# Antibody variants against a CdiI immunity protein

The target is a CdiI immunity protein domain-containing protein from Thalassospira, or possibly one domain of it. The site spans helices, a strand and loops, mixing aromatic side chains with many acidic ones.

Target: MAGGEMMVPDWPGRIVGDEGHDRIAACLVLDIQNAPEWAQIVLDRVDAIINGSEDHWEMAMNAYILKMDAAICEIAPAYEEQDEEIVWVPSLEFRAALVAWIEQIDQSTG

Starting antibody Fv: VH: QVQLQESGPGLVKPSQTLSLTCSFSGFSFNILGSASGWIRQPSGKGLEWLAHINYLDYVAYNPSLKSRLTISKDTSKNQVSLKITSVTAADTAVYFCAHNLQYGSLSQYWGQGTLVTVSS VL: DIQMTQSTSSLSASVGDRVTITCRASQSIIYNLNWYQQKPGKAVKLLIYYADRLQSGVPSRFSGSGSGTDYTLTISSLQQEDFATYFCQQNSFMHPTFGQGTKLEIK

Backbone model:
Amino acid sequence: MAGGEMMVPDWPGRIVGDEGHDRIAACLVLDIQNAPEWAQIVLDRVDAIINGSEDHWEMAMNAYILKMDAAICEIAPAYEEQDEEIVWVPSLEFRAALVAWIEQIDQSTG
Amino acid sequence: QVQLQESGPGLVKPSQTLSLTCSFSGFSFNILGSASGWIRQPSGKGLEWLAHINYLDYVAYNPSLKSRLTISKDTSKNQVSLKITSVTAADTAVYFCAHNLQYGSLSQYWGQGTLVTVSS
Amino acid sequence: DIQMTQSTSSLSASVGDRVTITCRASQSIIYNLNWYQQKPGKAVKLLIYYADRLQSGVPSRFSGSGSGTDYTLTISSLQQEDFATYFCQQNSFMHPTFGQGTKLEIK
């Protein structure tokens, strides 16, 4: 349907209402969006951190700033006026959500 | 395709307010997760970021100029505007608007630029 | 603020040359680095985003590399239309900053 509908992030083990999971979902919708090339760039960075080829990674996007090491992903608001708390989630959880999101993008665009 | 066009006064007298408008065509600029902003370039000098505004109307300003800057948008007109108060000759520059869809702060699309001269 | 330094302000080269332009950040920006081309009278053009990703429509002779604080733009075989000024820009944080530019001139 027309541009008013958004995909809703869904991944194995997501708990709607969990602060960390809801923040991951917000990041996927707002900053990764329906952009398969961008989503893959982010996944490549996440994989480099998790497989140990890099120790630390951070990225500023239009809604959130991500900071990640192999264990923990920090998701912080990008703007001073953005009244949201910093959230910390397991990096593997962010990865699982991102992988599922990439699959959702592929299925929605064919 | 996405096209951006700056519109400005050309000439502004010192102490007045400089007003600029960026018009978008080809797509709605207020896409979820996007941001728009302004960069300027004085003659023969480098690029200086001024401000940007995201899809939720959160704004960021260059700290050295923050007290004189106001960025706003009008989604119904597909426009982003910038005001700079109390201008001096140091504000003479080419002013560019820019827009970014996914990757943070201002990079994918730029306007052609509009020259603003501050002169008495 | 993160300062971006392009140590070379002007560079002379001939068509066909391999050219490298360097950019250094005052602190680690972890691939959050874009490269832009500016020609007189033309809109600024994004060439490379996220340190090494080629923007759509940009010729493959352009490439980016680097990590941490040190980044490079390479033009593998310089063409006549590549004579321009090149800027790096960091966007690791919400306050983007630009290098001062490197002007690439015909030798």

Binder residues are marked HC (heavy chain) or LC (light chain) and numbered sequentially along each chain; unmarked residues are the target's. Every structure and every effect on binding is a computational judgment, not a measurement. Each variant is built on the best design so far, the reference, and compared with it.

## Variant 1

Q: What follows from mutating HC valine 59 to lysine and HC glycine 104 to glutamine?

A: A predicted gain, and both carry forward. HC Lys59 forms a salt bridge and backbone hydrogen bond with Glu81, which valine only grazed. The HC Gln104 backbone bonds to Asn62. Either mutation could be responsible.

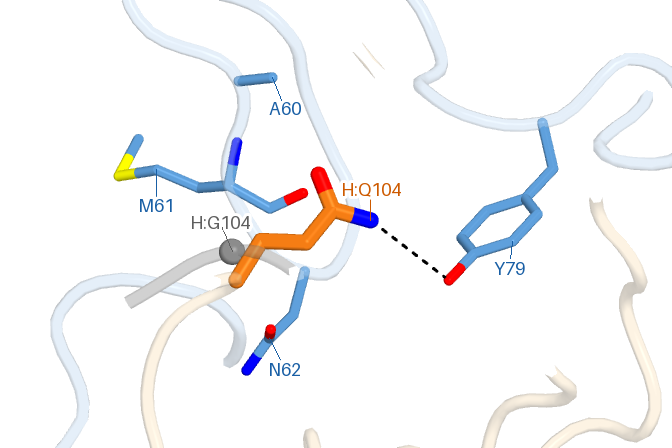
HC glycine 104 (gray) to glutamine (orange), with target residues including Met61 and Asn62 (blue). Only one of the repeated predictions is pictured each time, with dashes for its possible hydrogen bonds; the text counts only contacts that most of the models share.

## Variant 2

Q: How do LC tyrosine 31 to glutamate and LC asparagine 91 to tyrosine fare?

A: The variant ranks lower. LC Glu31 trades Arg45 packing and a Glu54 hydrogen bond for an Arg45 salt bridge, apparently a poor exchange. LC position 91 still only brushes Ala60.

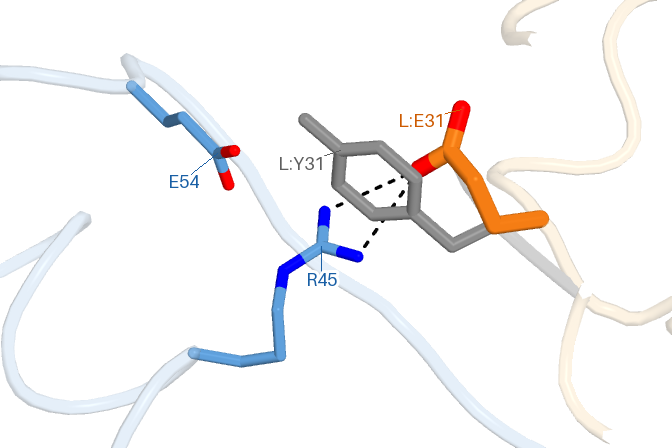
LC tyrosine 31 to glutamate, with Arg45 and Glu54.

## Variant 3

Q: What about HC tyrosine 55 to phenylalanine with LC tyrosine 50 to glycine?

A: This is a poorer predicted binder. HC Phe55 adds packing, but LC Gly50 gives up the ring that lay against Trp38, Ile41, Arg45 and Met59 and hydrogen-bonded to Trp57. A backbone bond to Arg45 probably cannot compensate.

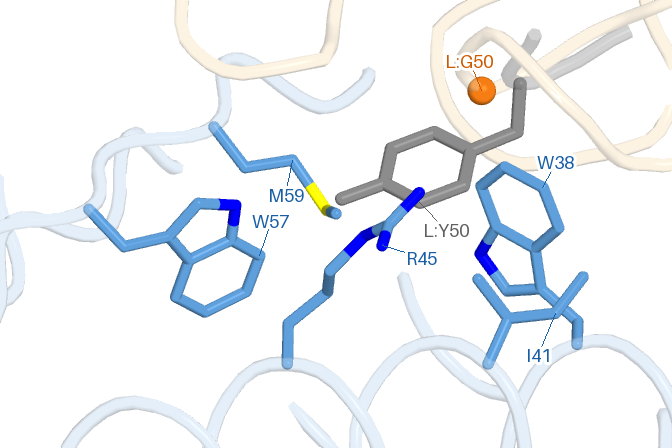
LC tyrosine 50 to glycine, with Trp38, Arg45 and Trp57.

## Variant 4

Q: Where do LC tyrosine 49 to leucine and LC methionine 94 to phenylalanine rank?

A: Lower. LC Phe94 keeps methionine's Ala78 contact but loses Tyr79, perhaps because a rigid ring fits poorly. LC position 49 makes little contact either way, though neighboring LC Tyr50 leaves Trp38.

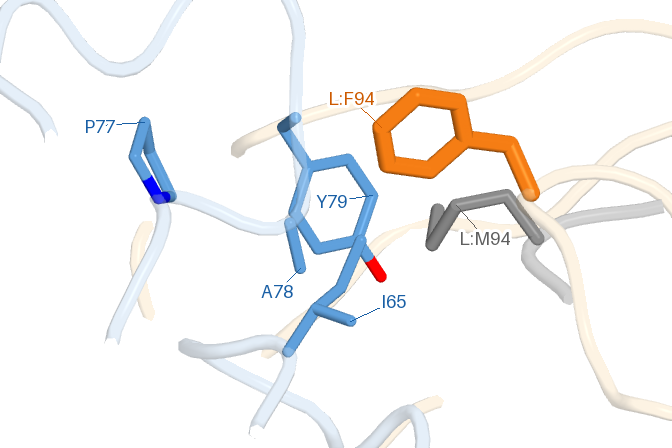
LC methionine 94 to phenylalanine, beside Ala78 and Tyr79.

## Variant 5

Q: What comes of HC glutamine 102 to asparagine and LC tyrosine 50 to glutamate?

A: A predicted loss. LC Glu50 pairs with Arg45 but forfeits Ile41 packing and the Trp57 bond, while LC Arg53 now sits near the like-charged Arg45. HC position 102 loses its backbone bond to Asn62.

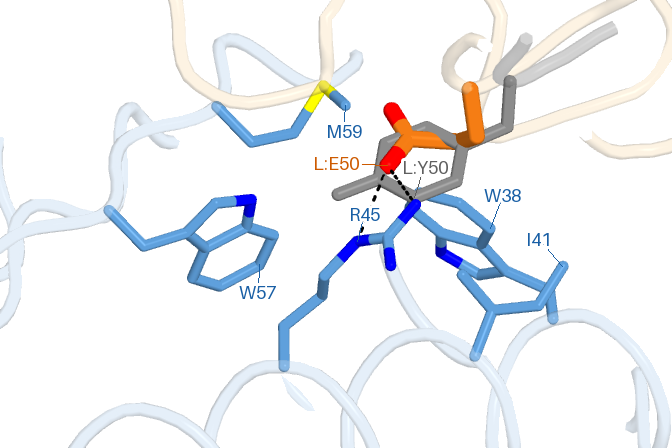
LC tyrosine 50 to glutamate, with Ile41, Arg45 and Trp57.

## Variant 6

Q: What do HC tyrosine 103 to serine and LC isoleucine 30 to serine do?

A: They are predicted to boost binding, and both are kept. Small, polar LC Ser30 retains Trp57 packing and exchanges His56 for Glu58, hydrogen-bonding to its backbone. That may outweigh the Trp38 contact lost at HC position 103.

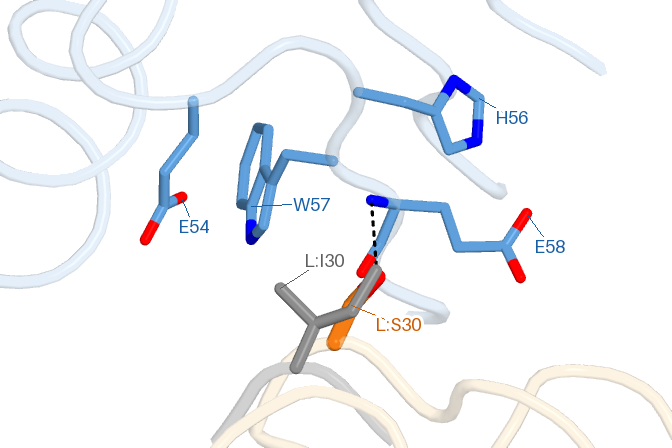
LC isoleucine 30 to serine, along His56, Trp57 and Glu58.

## Variant 7

Q: How do HC asparagine 54 to serine, HC lysine 59 to glutamate and LC serine 92 to glutamine compare?

A: They rank about level, so the reference stays. HC Ser54 drops the bond to Asn62, and HC Glu59 faces Glu81 with like charge. New bonds from LC Gln92 to Glu58 and Ala60 may offset these costs.

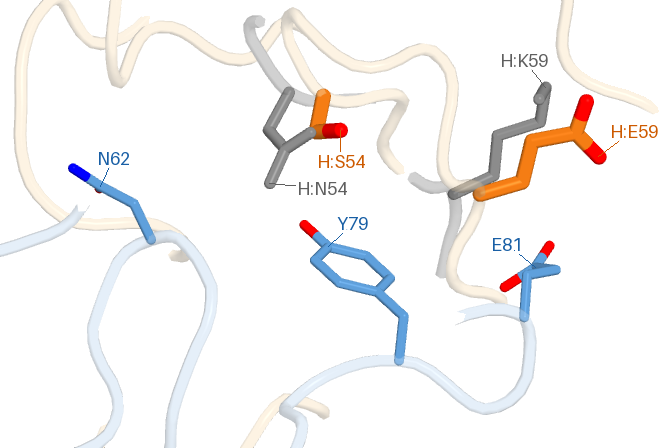
HC lysine 59 to glutamate and HC asparagine 54 to serine, with Asn62, Tyr79 and Glu81.

## Variant 8

Q: What results from HC glycine 33 to glutamate, HC tyrosine 55 to phenylalanine and LC methionine 94 to valine?

A: A better predicted binder, which becomes the reference. Compact LC Val94 rests against Ala78 and Tyr79, where methionine no longer held steady contact. HC Phe55 swaps hydrogen bonds for Leu30 packing, joined by HC Leu56, while HC Glu33 hardly engages. Improved nonpolar fit is a plausible cause.

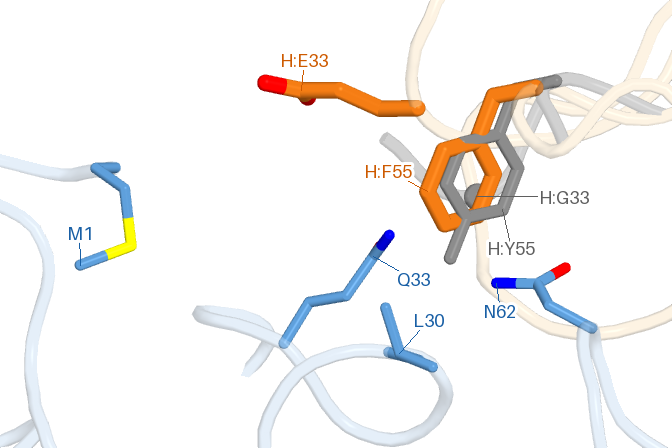
HC tyrosine 55 to phenylalanine and HC glycine 33 to glutamate, with Leu30, Gln33 and Asn62.

## Variant 9

Q: What about HC tyrosine 58 to arginine with LC serine 30 to glutamate?

A: The predicted loss is large. HC Arg58 keeps tyrosine's packing partners, but HC His52 loses hold of Tyr79. LC Glu30 sheds its Glu58 contacts, possibly through repulsion between the acids.

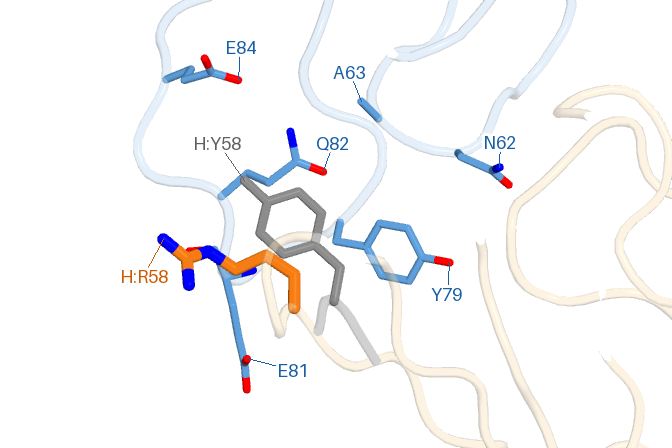
HC tyrosine 58 to arginine, with Tyr79, Glu81 and Gln82.

## Variant 10

Q: How do HC tyrosine 58 to glutamine and HC lysine 59 to leucine fare?

A: They are predicted to diminish binding. HC Gln58 reaches Tyr79 but no longer Glu81 or Gln82, and uncharged HC Leu59 keeps only the backbone bond to Glu81. Both reduce contact with this loop.

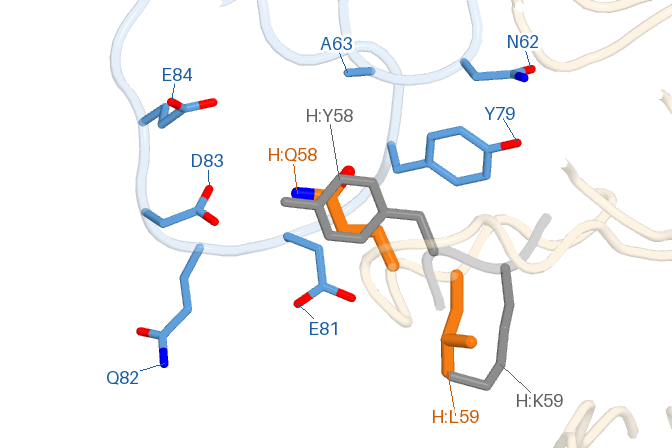
HC tyrosine 58 to glutamine and HC lysine 59 to leucine, with Tyr79, Glu81 and Gln82.

## Variant 11

Q: Where do HC histidine 52 to serine and LC tyrosine 50 to arginine rank?

A: Far lower. HC Ser52 seems too short to reproduce histidine's packing and hydrogen bond with Tyr79. LC Arg50 retains only Trp38, and its charge may suit the Arg45 neighborhood poorly.

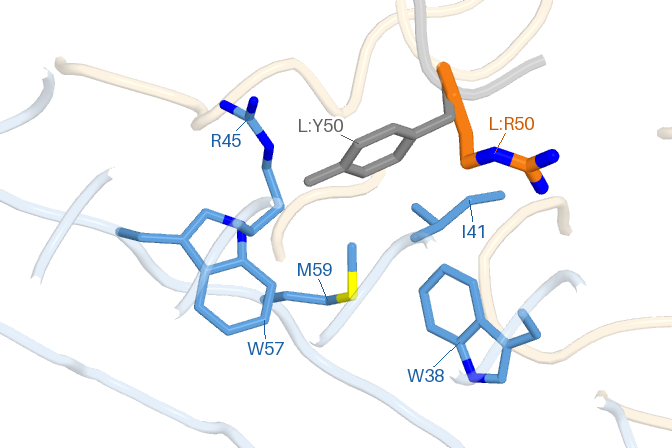
LC tyrosine 50 to arginine, with Trp38, Arg45 and Trp57.

## Variant 12

Q: What follows from HC lysine 59 to asparagine, LC asparagine 32 to arginine and LC serine 92 to aspartate?

A: A much poorer predicted binder. The Glu81 salt bridge disappears, LC Asp92 replaces a Glu58 hydrogen bond with like charge, and LC Ser30 leaves the strand. Added Met59 packing by LC Arg32 appears insufficient.

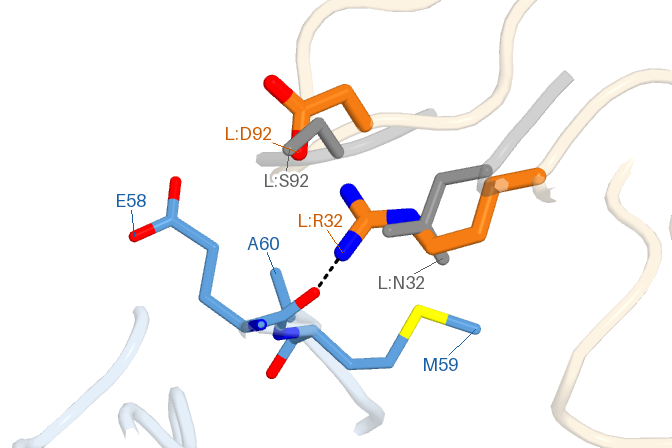
LC asparagine 32 to arginine and LC serine 92 to aspartate, along Glu58, Met59 and Ala60.

## Variant 13

Q: What do HC glutamine 102 to tryptophan and LC serine 30 to glutamine do?

A: They bring a predicted loss. Despite its size, HC Trp102 loses Trp38 and finds no lasting partner. The longer LC Gln30 bonds to the backbone of His56 instead of Glu58, suggesting a poorer fit.

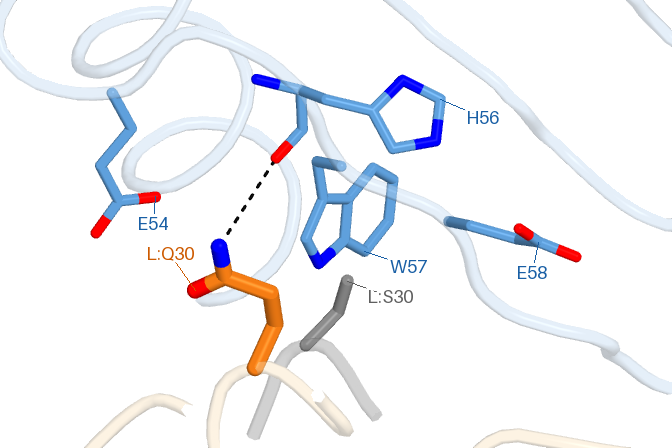
LC serine 30 to glutamine, with His56, Trp57 and Glu58.

## Variant 14

Q: How do HC aspartate 57 to glycine and HC serine 103 to tyrosine compare?

A: Predicted binding is essentially unchanged, and neither is kept. HC Tyr103 trades a bond to the Asp31 backbone for Trp38 and Met61 packing, perhaps an even exchange. HC position 57 remains peripheral.

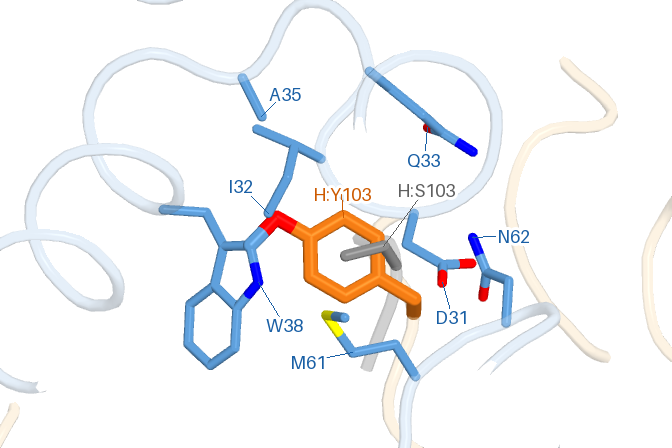
HC serine 103 to tyrosine, with Asp31, Trp38 and Met61.

## Variant 15

Q: What comes of LC tyrosine 31 to glycine and LC valine 94 to glutamine?

A: The variant ranks far lower. LC Gly31 loses both packing and hydrogen bonds with Arg45 and Glu54, while polar LC Gln94 gives up packing against Ala78 and Tyr79. A new salt bridge from LC Arg53 to Asp44 does not rescue it.

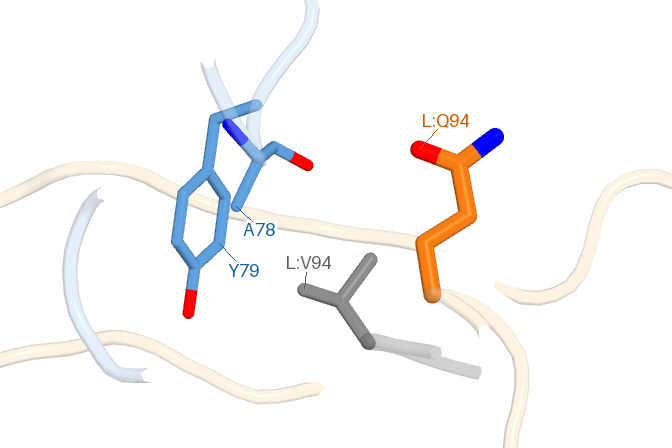
LC valine 94 to glutamine, beside Ala78 and Tyr79.

## Variant 16

Q: What about HC glutamine 104 to glycine with LC phenylalanine 93 to asparagine?

A: The pair ranks higher and is kept. HC Gly104 loses Trp38 and Met59 packing, and LC position 93 merely skims Ala60 before and after. The contacts do not explain this result.

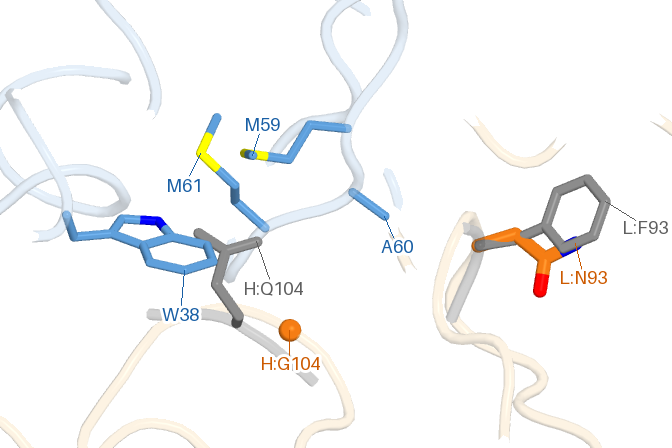
HC glutamine 104 to glycine and LC phenylalanine 93 to asparagine, with Trp38, Met59 and Ala60.

## Variant 17

Q: Where do HC serine 34 to glycine and HC serine 103 to proline rank?

A: About even with the reference, which stands. HC Pro103 lies against Asp31, Ala35 and Trp38 instead of Met61, suggesting a tolerant position. HC position 34 has no stable contact either way.

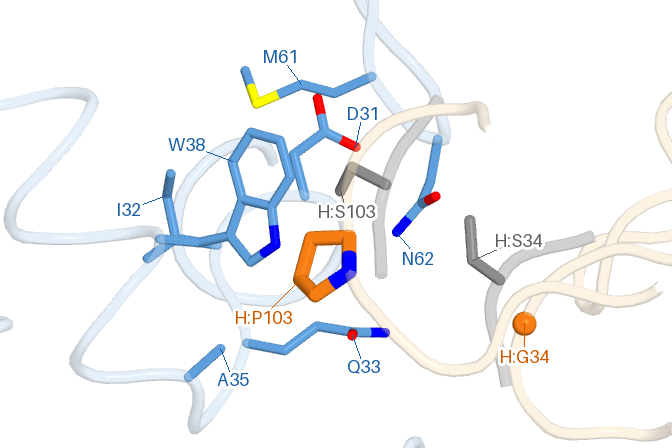
HC serine 103 to proline and HC serine 34 to glycine, with Asp31, Ala35 and Trp38.

## The best design and what the target favors

Variant 16 is best overall, ranking far above the start with a confidently predicted interface. It carries HC Glu33, HC Phe55, HC Lys59, HC Ser103, LC Ser30, LC Asn93 and LC Val94.

Final design: VH: QVQLQESGPGLVKPSQTLSLTCSFSGFSFNILESASGWIRQPSGKGLEWLAHINFLDYKAYNPSLKSRLTISKDTSKNQVSLKITSVTAADTAVYFCAHNLQSGSLSQYWGQGTLVTVSS VL: DIQMTQSTSSLSASVGDRVTITCRASQSISYNLNWYQQKPGKAVKLLIYYADRLQSGVPSRFSGSGSGTDYTLTISSLQQEDFATYFCQQNSNVHPTFGQGTKLEIK

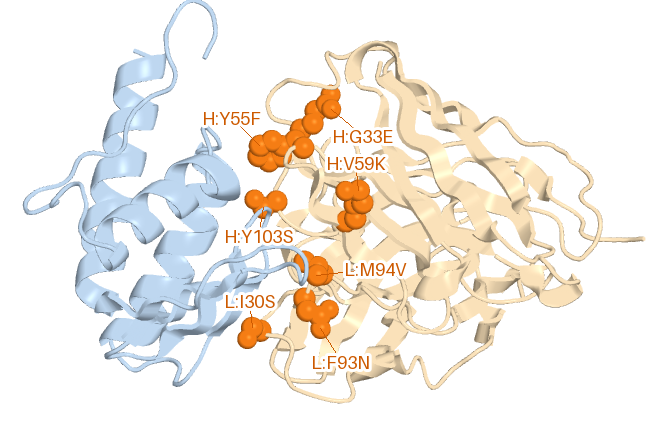
The final complex, target pale blue and binder pale orange, with side chains that differ from the start as orange spheres.

Because mutations come in groups, individual preferences are inferences. Around the helix and strand bearing Arg45 and Trp57, the predictions favor LC Tyr31 and LC Tyr50, rings that both pack and hydrogen-bond. Small polar LC Ser30 and LC Asn32 suit the Glu58 backbone.

At the loop from Ala78 to Gln82, they favor the rings of HC His52 and HC Tyr58, compact nonpolar LC Val94 and, less certainly, positive HC Lys59. Hydrophobic HC Phe55 and HC Leu56 cover Leu30, HC Gln102 meets Trp38, and HC position 103 accepts varied side chains.

The predictions disfavor replacing LC Tyr31 or LC Tyr50 with glycine or a charged residue, even for a salt bridge. They also argue against acids near Glu58, and against phenylalanine or glutamine at LC position 94.